# Minibinder variants against a tail protein

The target is a tail protein, possibly a single domain of it, and the binder is a helical minibinder of 94 residues.

Target sequence: MELNASPENTVVLETPIKRGDSEIREVQVTKPNAGSLRGIGLAALANADVDALITILPRVTYPNLTKEECVRLELPDLIALAGQVIGFLSPKSAE

Starting design: SEAERRRRDRAMLAELRRLTRSREFRAVVKALADEDGAEIRRAFRRLLATMSPALRREAERLHNEAFAHYSYSERVLAVLVHLNVRKNQLARLQ

Predicted complex (target, then binder):
Amino acid sequence: MELNASPENTVVLETPIKRGDSEIREVQVTKPNAGSLRGIGLAALANADVDALITILPRVTYPNLTKEECVRLELPDLIALAGQVIGFLSPKSAE
Amino acid sequence: SEAERRRRDRAMLAELRRLTRSREFRAVVKALADEDGAEIRRAFRRLLATMSPALRREAERLHNEAFAHYSYSERVLAVLVHLNVRKNQLARLQ
């Protein structure tokens, strides 16, 4: 696997996402803000609620994943992406 | 002391990296994907047994207390996600 010079907050997907003749193999997760958290309960997100995760991931992934792509994520990739997103939340916010 | 804290953080990060790539971790993920309740319980117990005492206490507290409103399998999933959260937070501090 080729290493990225700035691999921070990046998940290498175990199951690449197909887009026509290309595929997404790596997804960068950005820090959520009030806009990306709109309509999402912080407690639900902090508890790894799947509906909350599917809602936020399109807003905080680069390239931006679609909701359909997020719904179809294999569990190992969902867990890894959730780990990145939730890892930006303050421990006090997650209580 | 700060030096002692940094040593503990490095040790925990190393454990979390090993744990999240381990056969035991993958077995829990597979059991969750299969929706096999009995295997989820067995695999989760095996995963817990591979943890240092400090990490195991944290994982059990989360499972039994913080996520108490969820089903057993949902709580297990939340713990697996939490292990990745801890790993990523510690990695960012390095």
């Amino acid at each position: 696997m080729e290493l990225n010079a700035s691999p921070e907050n990046t998940v290498v997907l175990e199951t690449p996402i197909k887009r026509g003749d290309s595929e997404i193999r790596e997804v960068q997760v950005t820090k959520p803000n009030a806009g990306s958290l709109r309509g999402i309960g912080l407690a639900a997100l902090a508890n790894a609620d799947v509906d909350a995760l599917i809602t936020i991931l399109p807003r905080v992934t680069y390239p931006n994943l679609t909701k359909e792509e997020c719904v179809r994520l294999e569990l190992p990739d969902l867990i890894a992406l959730a780990g990145q997103v939730i890892g930006f939340l303050s421990p006090k916010s997650a209580e | 002391s700060e030096a002692e804290r940094r040593r503990r953080d490095r040790a925990m990060l190393a454990e979390l990296r090993r744990l999240t790539r381990s056969r035991e971790f993958r077995a829990v993920v597979k059991a969750l994907a299969d929706e096999d309740g009995a295997e989820i319980r067995r695999a989760f117990r095996r995963l817990l047994a591979t943890m240092s005492p400090a990490l195991r206490r944290e994982a059990e507290r989360l499972h039994n207390e913080a996520f108490a409103h969820y089903s057993y399998s949902e709580r297990v999933l939340a713990v697996l996600v939490h292990l990745n959260v801890r790993k990523n937070q510690l990695a960012r501090l390095q």

All structures and effects here are computed, and none has been checked by experiment.

The starting design sits mainly on its helix 5. Binder Leu77, Leu80 and Val81 gather around target Ile79, while binder Val85, Asn88, Gln89 and Arg92 follow the target helix from Gly83 to Phe88. From helix 2, binder Val29 rests on target Leu75, Pro76 and Ile79, and binder Arg26 forms a salt bridge with target Glu14. Binder Phe67 and Tyr70 lie against target Asn47.

Each round places mutations in the template, meaning the best binder so far.

## Round 1: V81F, V85Q, N88Q

In helix 5, Val81 contacts target Ala48, Ile79 and Ala82, Val85 covers target Gly83 and Ile86, and Asn88 hydrogen-bonds to target Gln84 and the Gly83 backbone. Enlarging all three is predicted to destabilize the complex greatly. The variant cannot be placed reliably, perhaps because the added bulk keeps the helices apart.

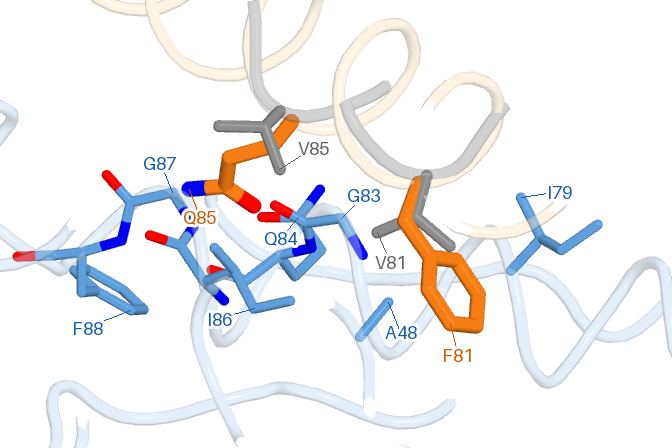
V81F and V85Q laid onto the earlier pose near target Ala48, Ile79, Gly83 and Ile86, with old side chains gray, new ones orange and target residues blue. These views use one predicted model apiece and draw its polar contacts as dashes; a bond that most other predictions lack is treated as absent in the text.

## Round 2: L32Y

Leu32, in helix 2, only grazes target Leu75. With tyrosine, computed binding goes down sharply, and the template stays. The ring makes fuller contact with Leu75, so the contacts do not explain the loss.

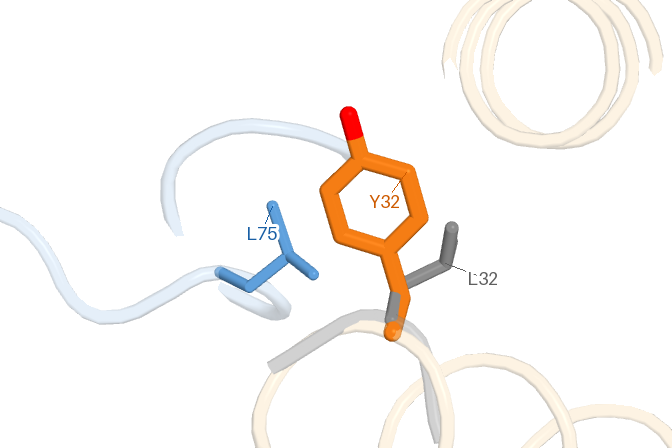
L32Y beside target Leu75.

## Round 3: E39A, N84E

Glu39 in helix 3 has no lasting target contact, and Asn84 in helix 5 brushes target Ile79, Ala80 and Gly83. The predicted effect is positive, and the variant becomes the template.

Ala39 remains off the interface and Glu84 at its edge, while binder Gln89 gains a hydrogen bond to the backbone of target Ser90. A small shift of helix 5 may be responsible, but neither mutation can be credited alone.

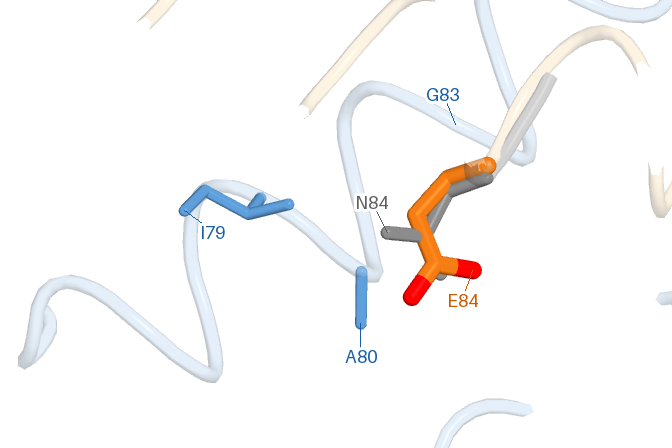
N84E near target Ile79, Ala80 and Gly83.

## Round 4: Q89S

Gln89, late in helix 5, lies on target Gly87 and hydrogen-bonds to the backbones of Gly87 and Ser90. The modelled interaction gets weaker with serine. Ser89 bonds to target Glu95 instead, and binder Arg92 loses its bonds to the backbones of target Gln84 and Gly87. Serine is probably too short to hold this end of the helix in place.

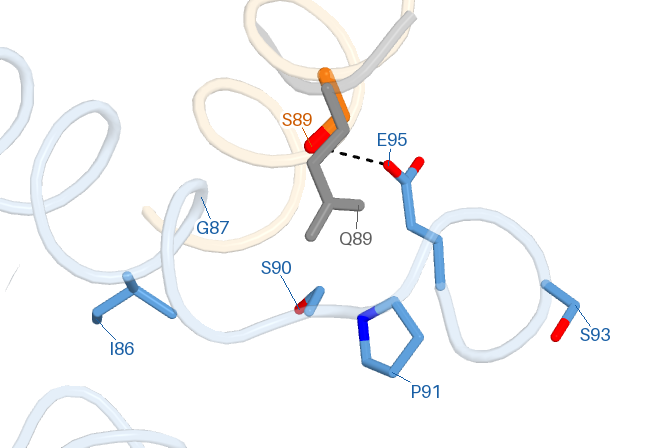
Q89S with target Gly87, Ser90 and Glu95.

## Round 5: L77F

Leu77, early in helix 5, leans on target Ile79. Phenylalanine is predicted to stabilize the complex and is carried forward.

The ring keeps Ile79 and also reaches target Ala48, Val50 and Leu78, apparently filling a hydrophobic hollow that leucine leaves partly empty. Binder Tyr70 gains a bond to the backbone of target Asn47, while binder Gln89 loses its bond to the backbone of target Ser90.

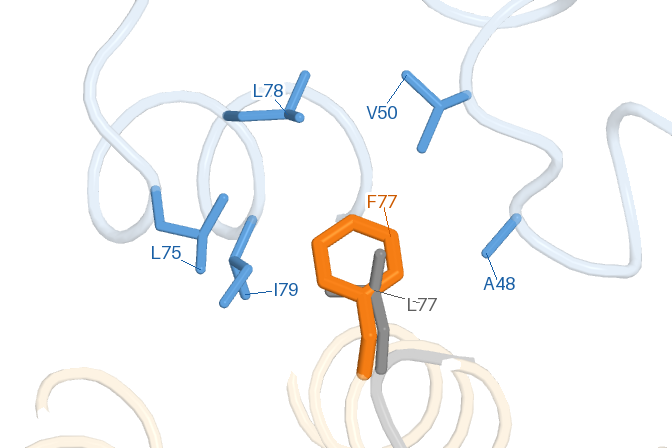
L77F among target Ala48, Val50, Leu78 and Ile79.

## Round 6: F25W, K30R, F77L

In helix 2, Phe25 skims target Ile79 and Lys30 has no regular target partner, while Phe77 occupies the hollow. Computed binding goes down a long way, so the template is unchanged.

Trp25 and Arg30 add no contacts, Leu77 reaches only target Ile79, and binder Leu80 slips off that residue. Removing the ring likely accounts for part of the drop, given round 5, though the other mutations may contribute.

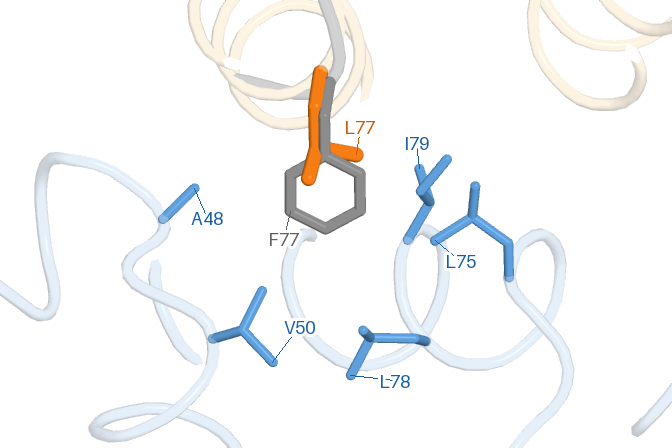
F77L with target Ala48, Val50, Leu78 and Ile79.

## Round 7: V29A, V81I, A91E

Val29 covers target Leu75, Pro76 and Ile79, Val81 meets target Ala48, Ile79 and Ala82, and Ala91 in helix 5 just reaches target Glu8. The predicted effect is strongly negative.

Ala29 retains only Pro76, Ile81 keeps valine's partners, and Glu91 has no stable contact. Lost hydrophobic cover and repulsion from Glu8 are both plausible causes, which this round cannot separate.

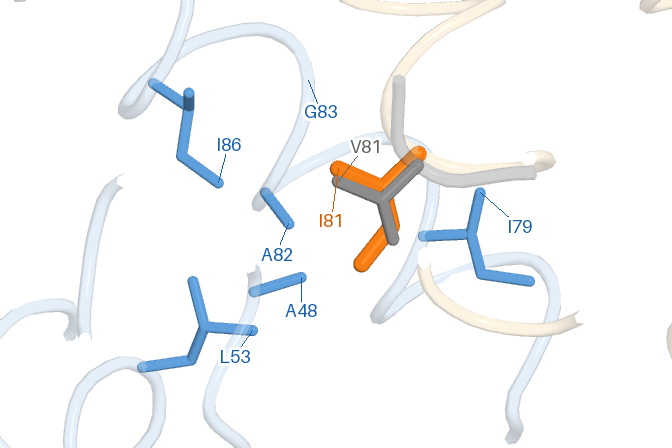
V81I near target Ala48, Ile79 and Ala82.

## Round 8: V85S, N88E

Val85 sits over target Gly83 and Ile86, and Asn88 bonds to the Gly83 backbone. Computed binding holds about level, and neither mutation is kept. Ser85 has the same partners as valine, Glu88 bonds to target Gln84, and binder Gln89 loses its hydrogen bonds. The gains and losses seem to cancel.

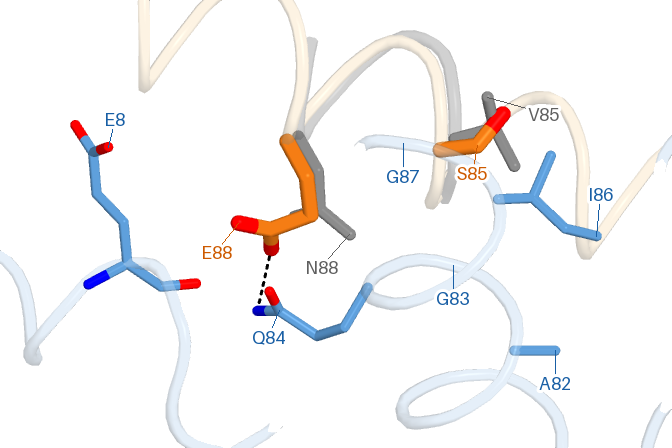
V85S and N88E facing target Gly83, Gln84 and Ile86.

## Round 9: E84P, Q89E

In this template Glu84 rests against target Ile79, and Gln89 bonds to target Ser90 and the Gly87 backbone. The modelled interaction gets much weaker.

Pro84 contacts target Gly83, and Glu89 keeps Ser90 but leaves Gly87. Proline lacks the backbone NH that a helix needs and may distort helix 5, although the new charge at 89 could also matter.

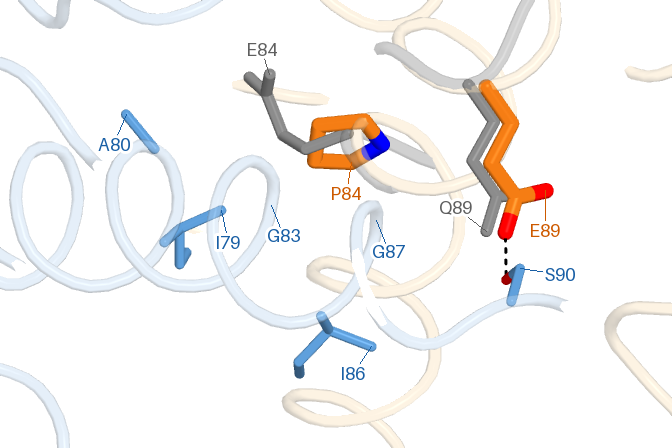
E84P and Q89E along target Ile79, Gly83, Gly87 and Ser90.

## Round 10: Q89H

Gln89, with its bonds to target Gly87 and Ser90, now changes alone. Histidine is predicted to destabilize the complex. It makes only glancing contact with target Ser93, and binder Arg92 loses its bond to the backbone of target Gln84. The stiff ring may be unable to lie along Gly87 as glutamine does.

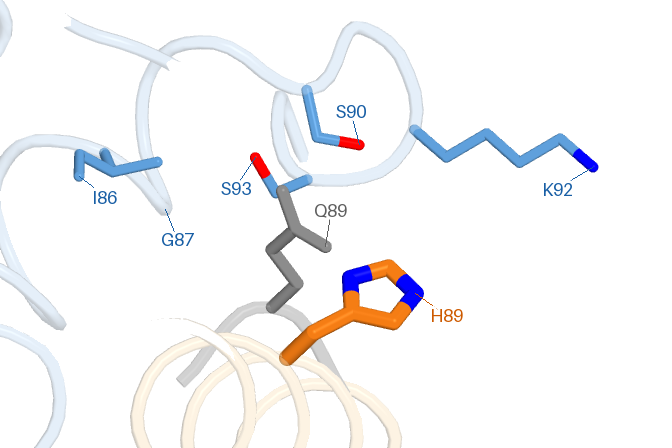
Q89H near target Gly87, Ser90 and Ser93.

## Round 11: Y70L, V85G, Q89M

Tyr70, in the loop before helix 5, lies on target Asn47 and bonds to its backbone. Val85 covers target Gly83 and Ile86, and Gln89 engages target Gly87 and Ser90. Computed binding goes up, and all three mutations enter the template.

Leu70 and Gly85 touch the target only lightly, while Met89 stretches over target Gly87 and Lys92. Elsewhere, binder His69 bonds to target Asn47, binder Phe77 reaches target Leu53, and binder Val81 reaches target Ile86. Glycine may let the helices settle closer, with methionine supplying flexible packing, but their separate shares are unknown.

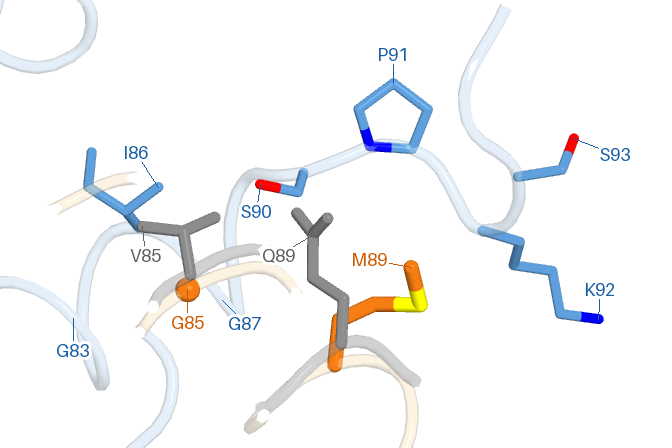
V85G and Q89M with target Gly83, Ile86, Gly87 and Lys92.

## Round 12: L32K, A91G

Leu32 and Ala91 have faint contacts with target Leu75 and Glu8, respectively. The predicted effect is neutral, and the template stands. Lys32 lies against Leu75, Gly91 stays marginal, and binder Arg17 forms a salt bridge with Glu8. Binder Arg92 loses its bond to the backbone of target Gln84, possibly offsetting these gains.

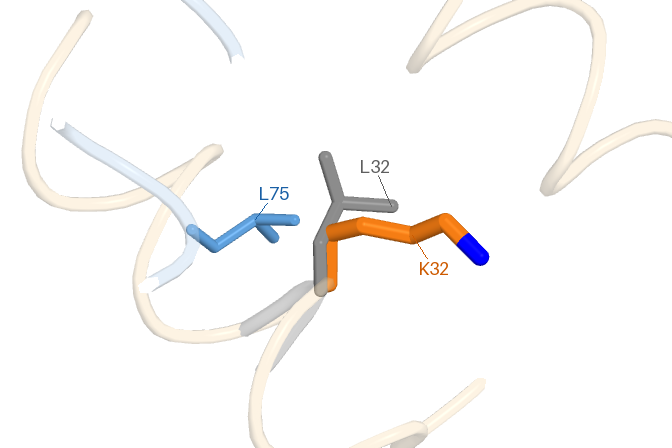
L32K beside target Leu75.

## Round 13: A66H

Ala66, in helix 4, brushes target Asn47. The modelled interaction is about as strong with histidine, which is not kept. His66 finds no lasting partner, suggesting that this position contributes little to the interface.

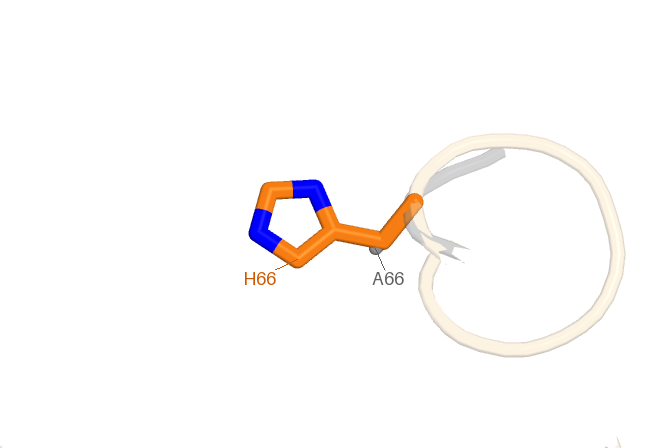
A66H, with no target residue close enough to draw.

## Round 14: E84R, M89Q

Glu84 skims target Ile79 and Gly83, and Met89 lies over target Gly87 and Lys92. Computed binding hardly moves, leaving the template as it is.

Arg84 settles on target Ile79 and Ala80, while Gln89 contacts Gly87 and bonds to the backbones of target Ser90 and Pro91. Unless opposing effects cancel, position 84 appears to accept either charge, and position 89 either long, neutral side chain.

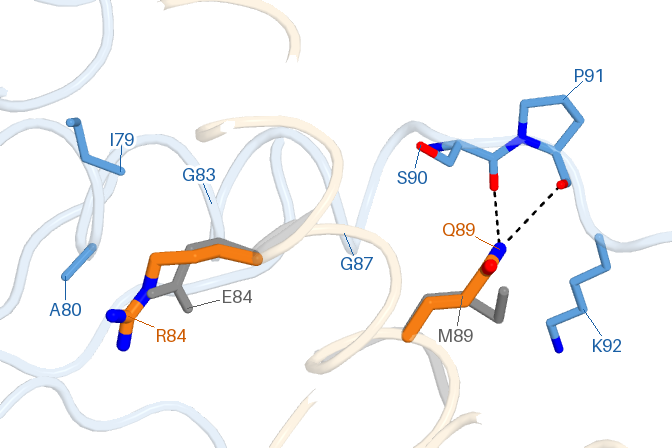
E84R and M89Q along target Ile79, Ala80, Gly87, Ser90 and Pro91.

## Round 15: V81I, G85A

Val81 contacts target Ala48, Ile79, Ala82 and Ile86, and Gly85 lightly meets target Gly83, Ile86 and Gly87. The pair is predicted to leave stability about the same and is not adopted.

Ala85 rests on Gly83 and Ile86, but Ile81 keeps only Ile79 and Ala82, and binder Phe77 leaves target Leu53. The added bulk seems to trade some contacts for others.

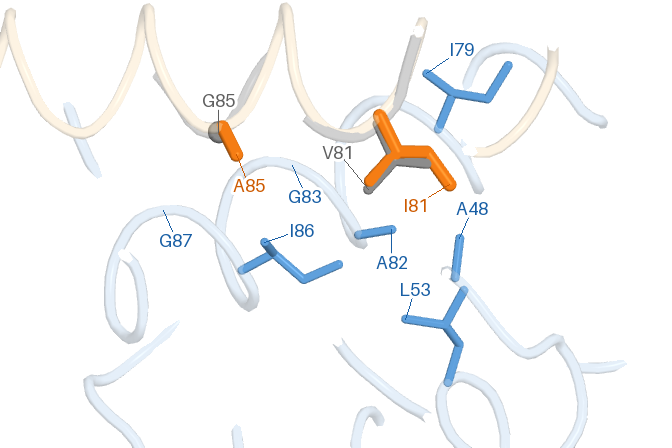
V81I and G85A facing target Ile79, Ala82, Gly83 and Ile86.

## Round 16: R92P

Arg92, near the end of helix 5, lies against target Glu8 and Phe88 and hydrogen-bonds to target Asn9 and Gln84. With proline the predicted effect is negative.

Pro92 holds none of these contacts, and binder Asn88 loses its bond to the backbone of target Gly83. The likely cost is arginine's reach and hydrogen-bond donors, perhaps with some fraying of the helix.

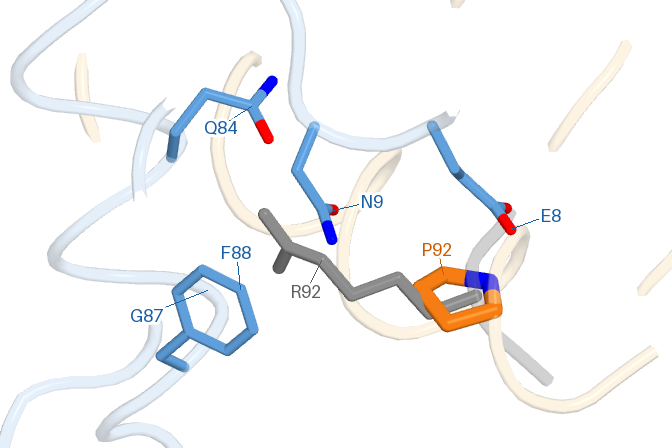
R92P near target Glu8, Asn9, Gln84 and Phe88.

## Round 17: E58W

Glu58, in helix 4, makes no consistent target contact. Tryptophan leaves computed binding essentially unchanged and is not carried forward. It only grazes target Glu95, probably too far from the main interface to bury its ring.

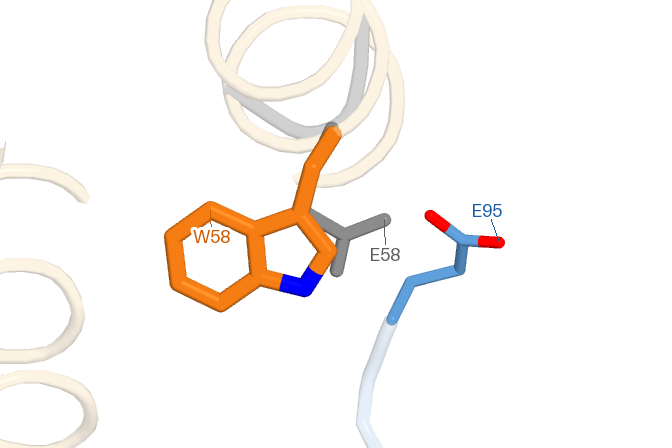
E58W near target Glu95.

## Round 18: L32M

Leu32 sits just within reach of target Leu75. The modelled interaction gets neither clearly stronger nor weaker, so leucine stays. Met32 brushes target Leu75 and Ile79, presumably too lightly to matter.

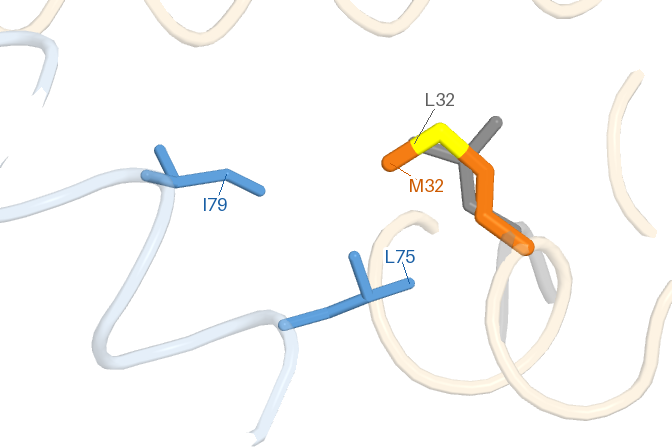
L32M beside target Leu75 and Ile79.

## Round 19: A91K

Ala91 has only slight contact with target Glu8. The predicted effect of lysine is negligible, and the template is retained. Lys91 lies against Glu8 without a salt bridge, which may be why the opposite charges bring no gain.

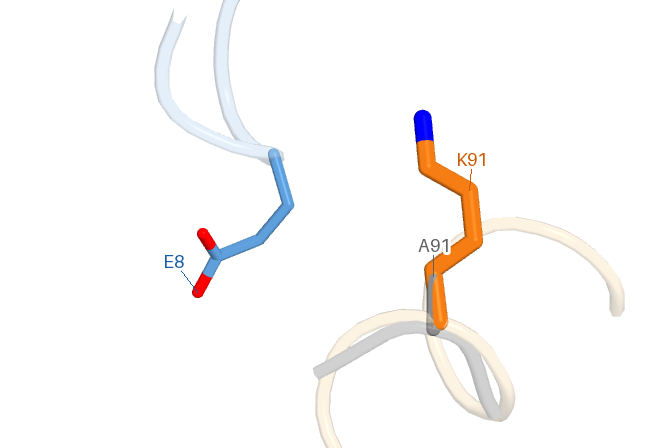
A91K next to target Glu8.

## The final design

The best design is the template from round 11, carrying E39A, Y70L, L77F, N84E, V85G and Q89M. Its modelled interaction is much stronger than that of the starting design, and its interface is predicted with confidence.

Final sequence: SEAERRRRDRAMLAELRRLTRSREFRAVVKALADEDGAAIRRAFRRLLATMSPALRREAERLHNEAFAHLSYSERVFAVLVHLEGRKNMLARLQ

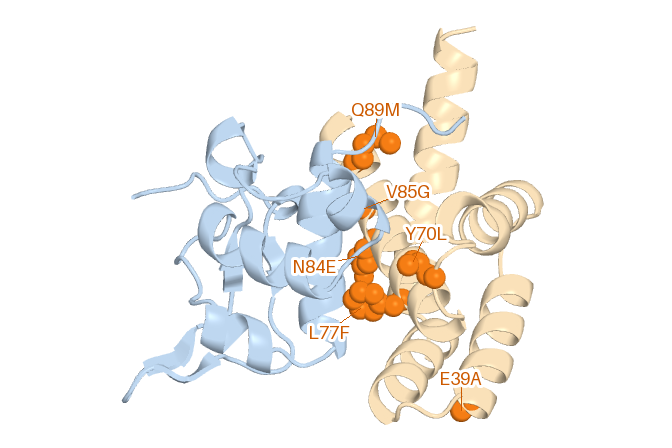
The whole final complex, with the target pale blue, the binder pale orange and side chains that differ from the start as orange spheres.

## What this target wants from a binder

The predictions favor a helix laid along the target from Ile79 to Phe88, anchored by hydrophobic side chains. The clearest preference is phenylalanine over leucine at binder position 77, reaching target Ala48, Val50, Leu53, Leu75, Leu78 and Ile79. Binder Val29, Leu80 and Val81 complete the aliphatic cover around Ile79.

Further along, the predictions favor a small residue at binder position 85, opposite target Gly83, and a long, flexible, neutral one such as methionine or glutamine at 89. Arginine at 92 supplies hydrogen bonds to target Asn9 and Gln84. Binder Asn88 and His82 bond to the backbones of target Gly83 and Ala46, respectively, and binder Phe67 and His69 hold target Asn47.

The predictions disfavor tyrosine at binder position 32, serine or histidine at 89, and proline at 92. Combined bulk at 81, 85 and 88, alanine at 29 and proline at 84 also look best avoided, although that evidence comes only from rounds with several mutations.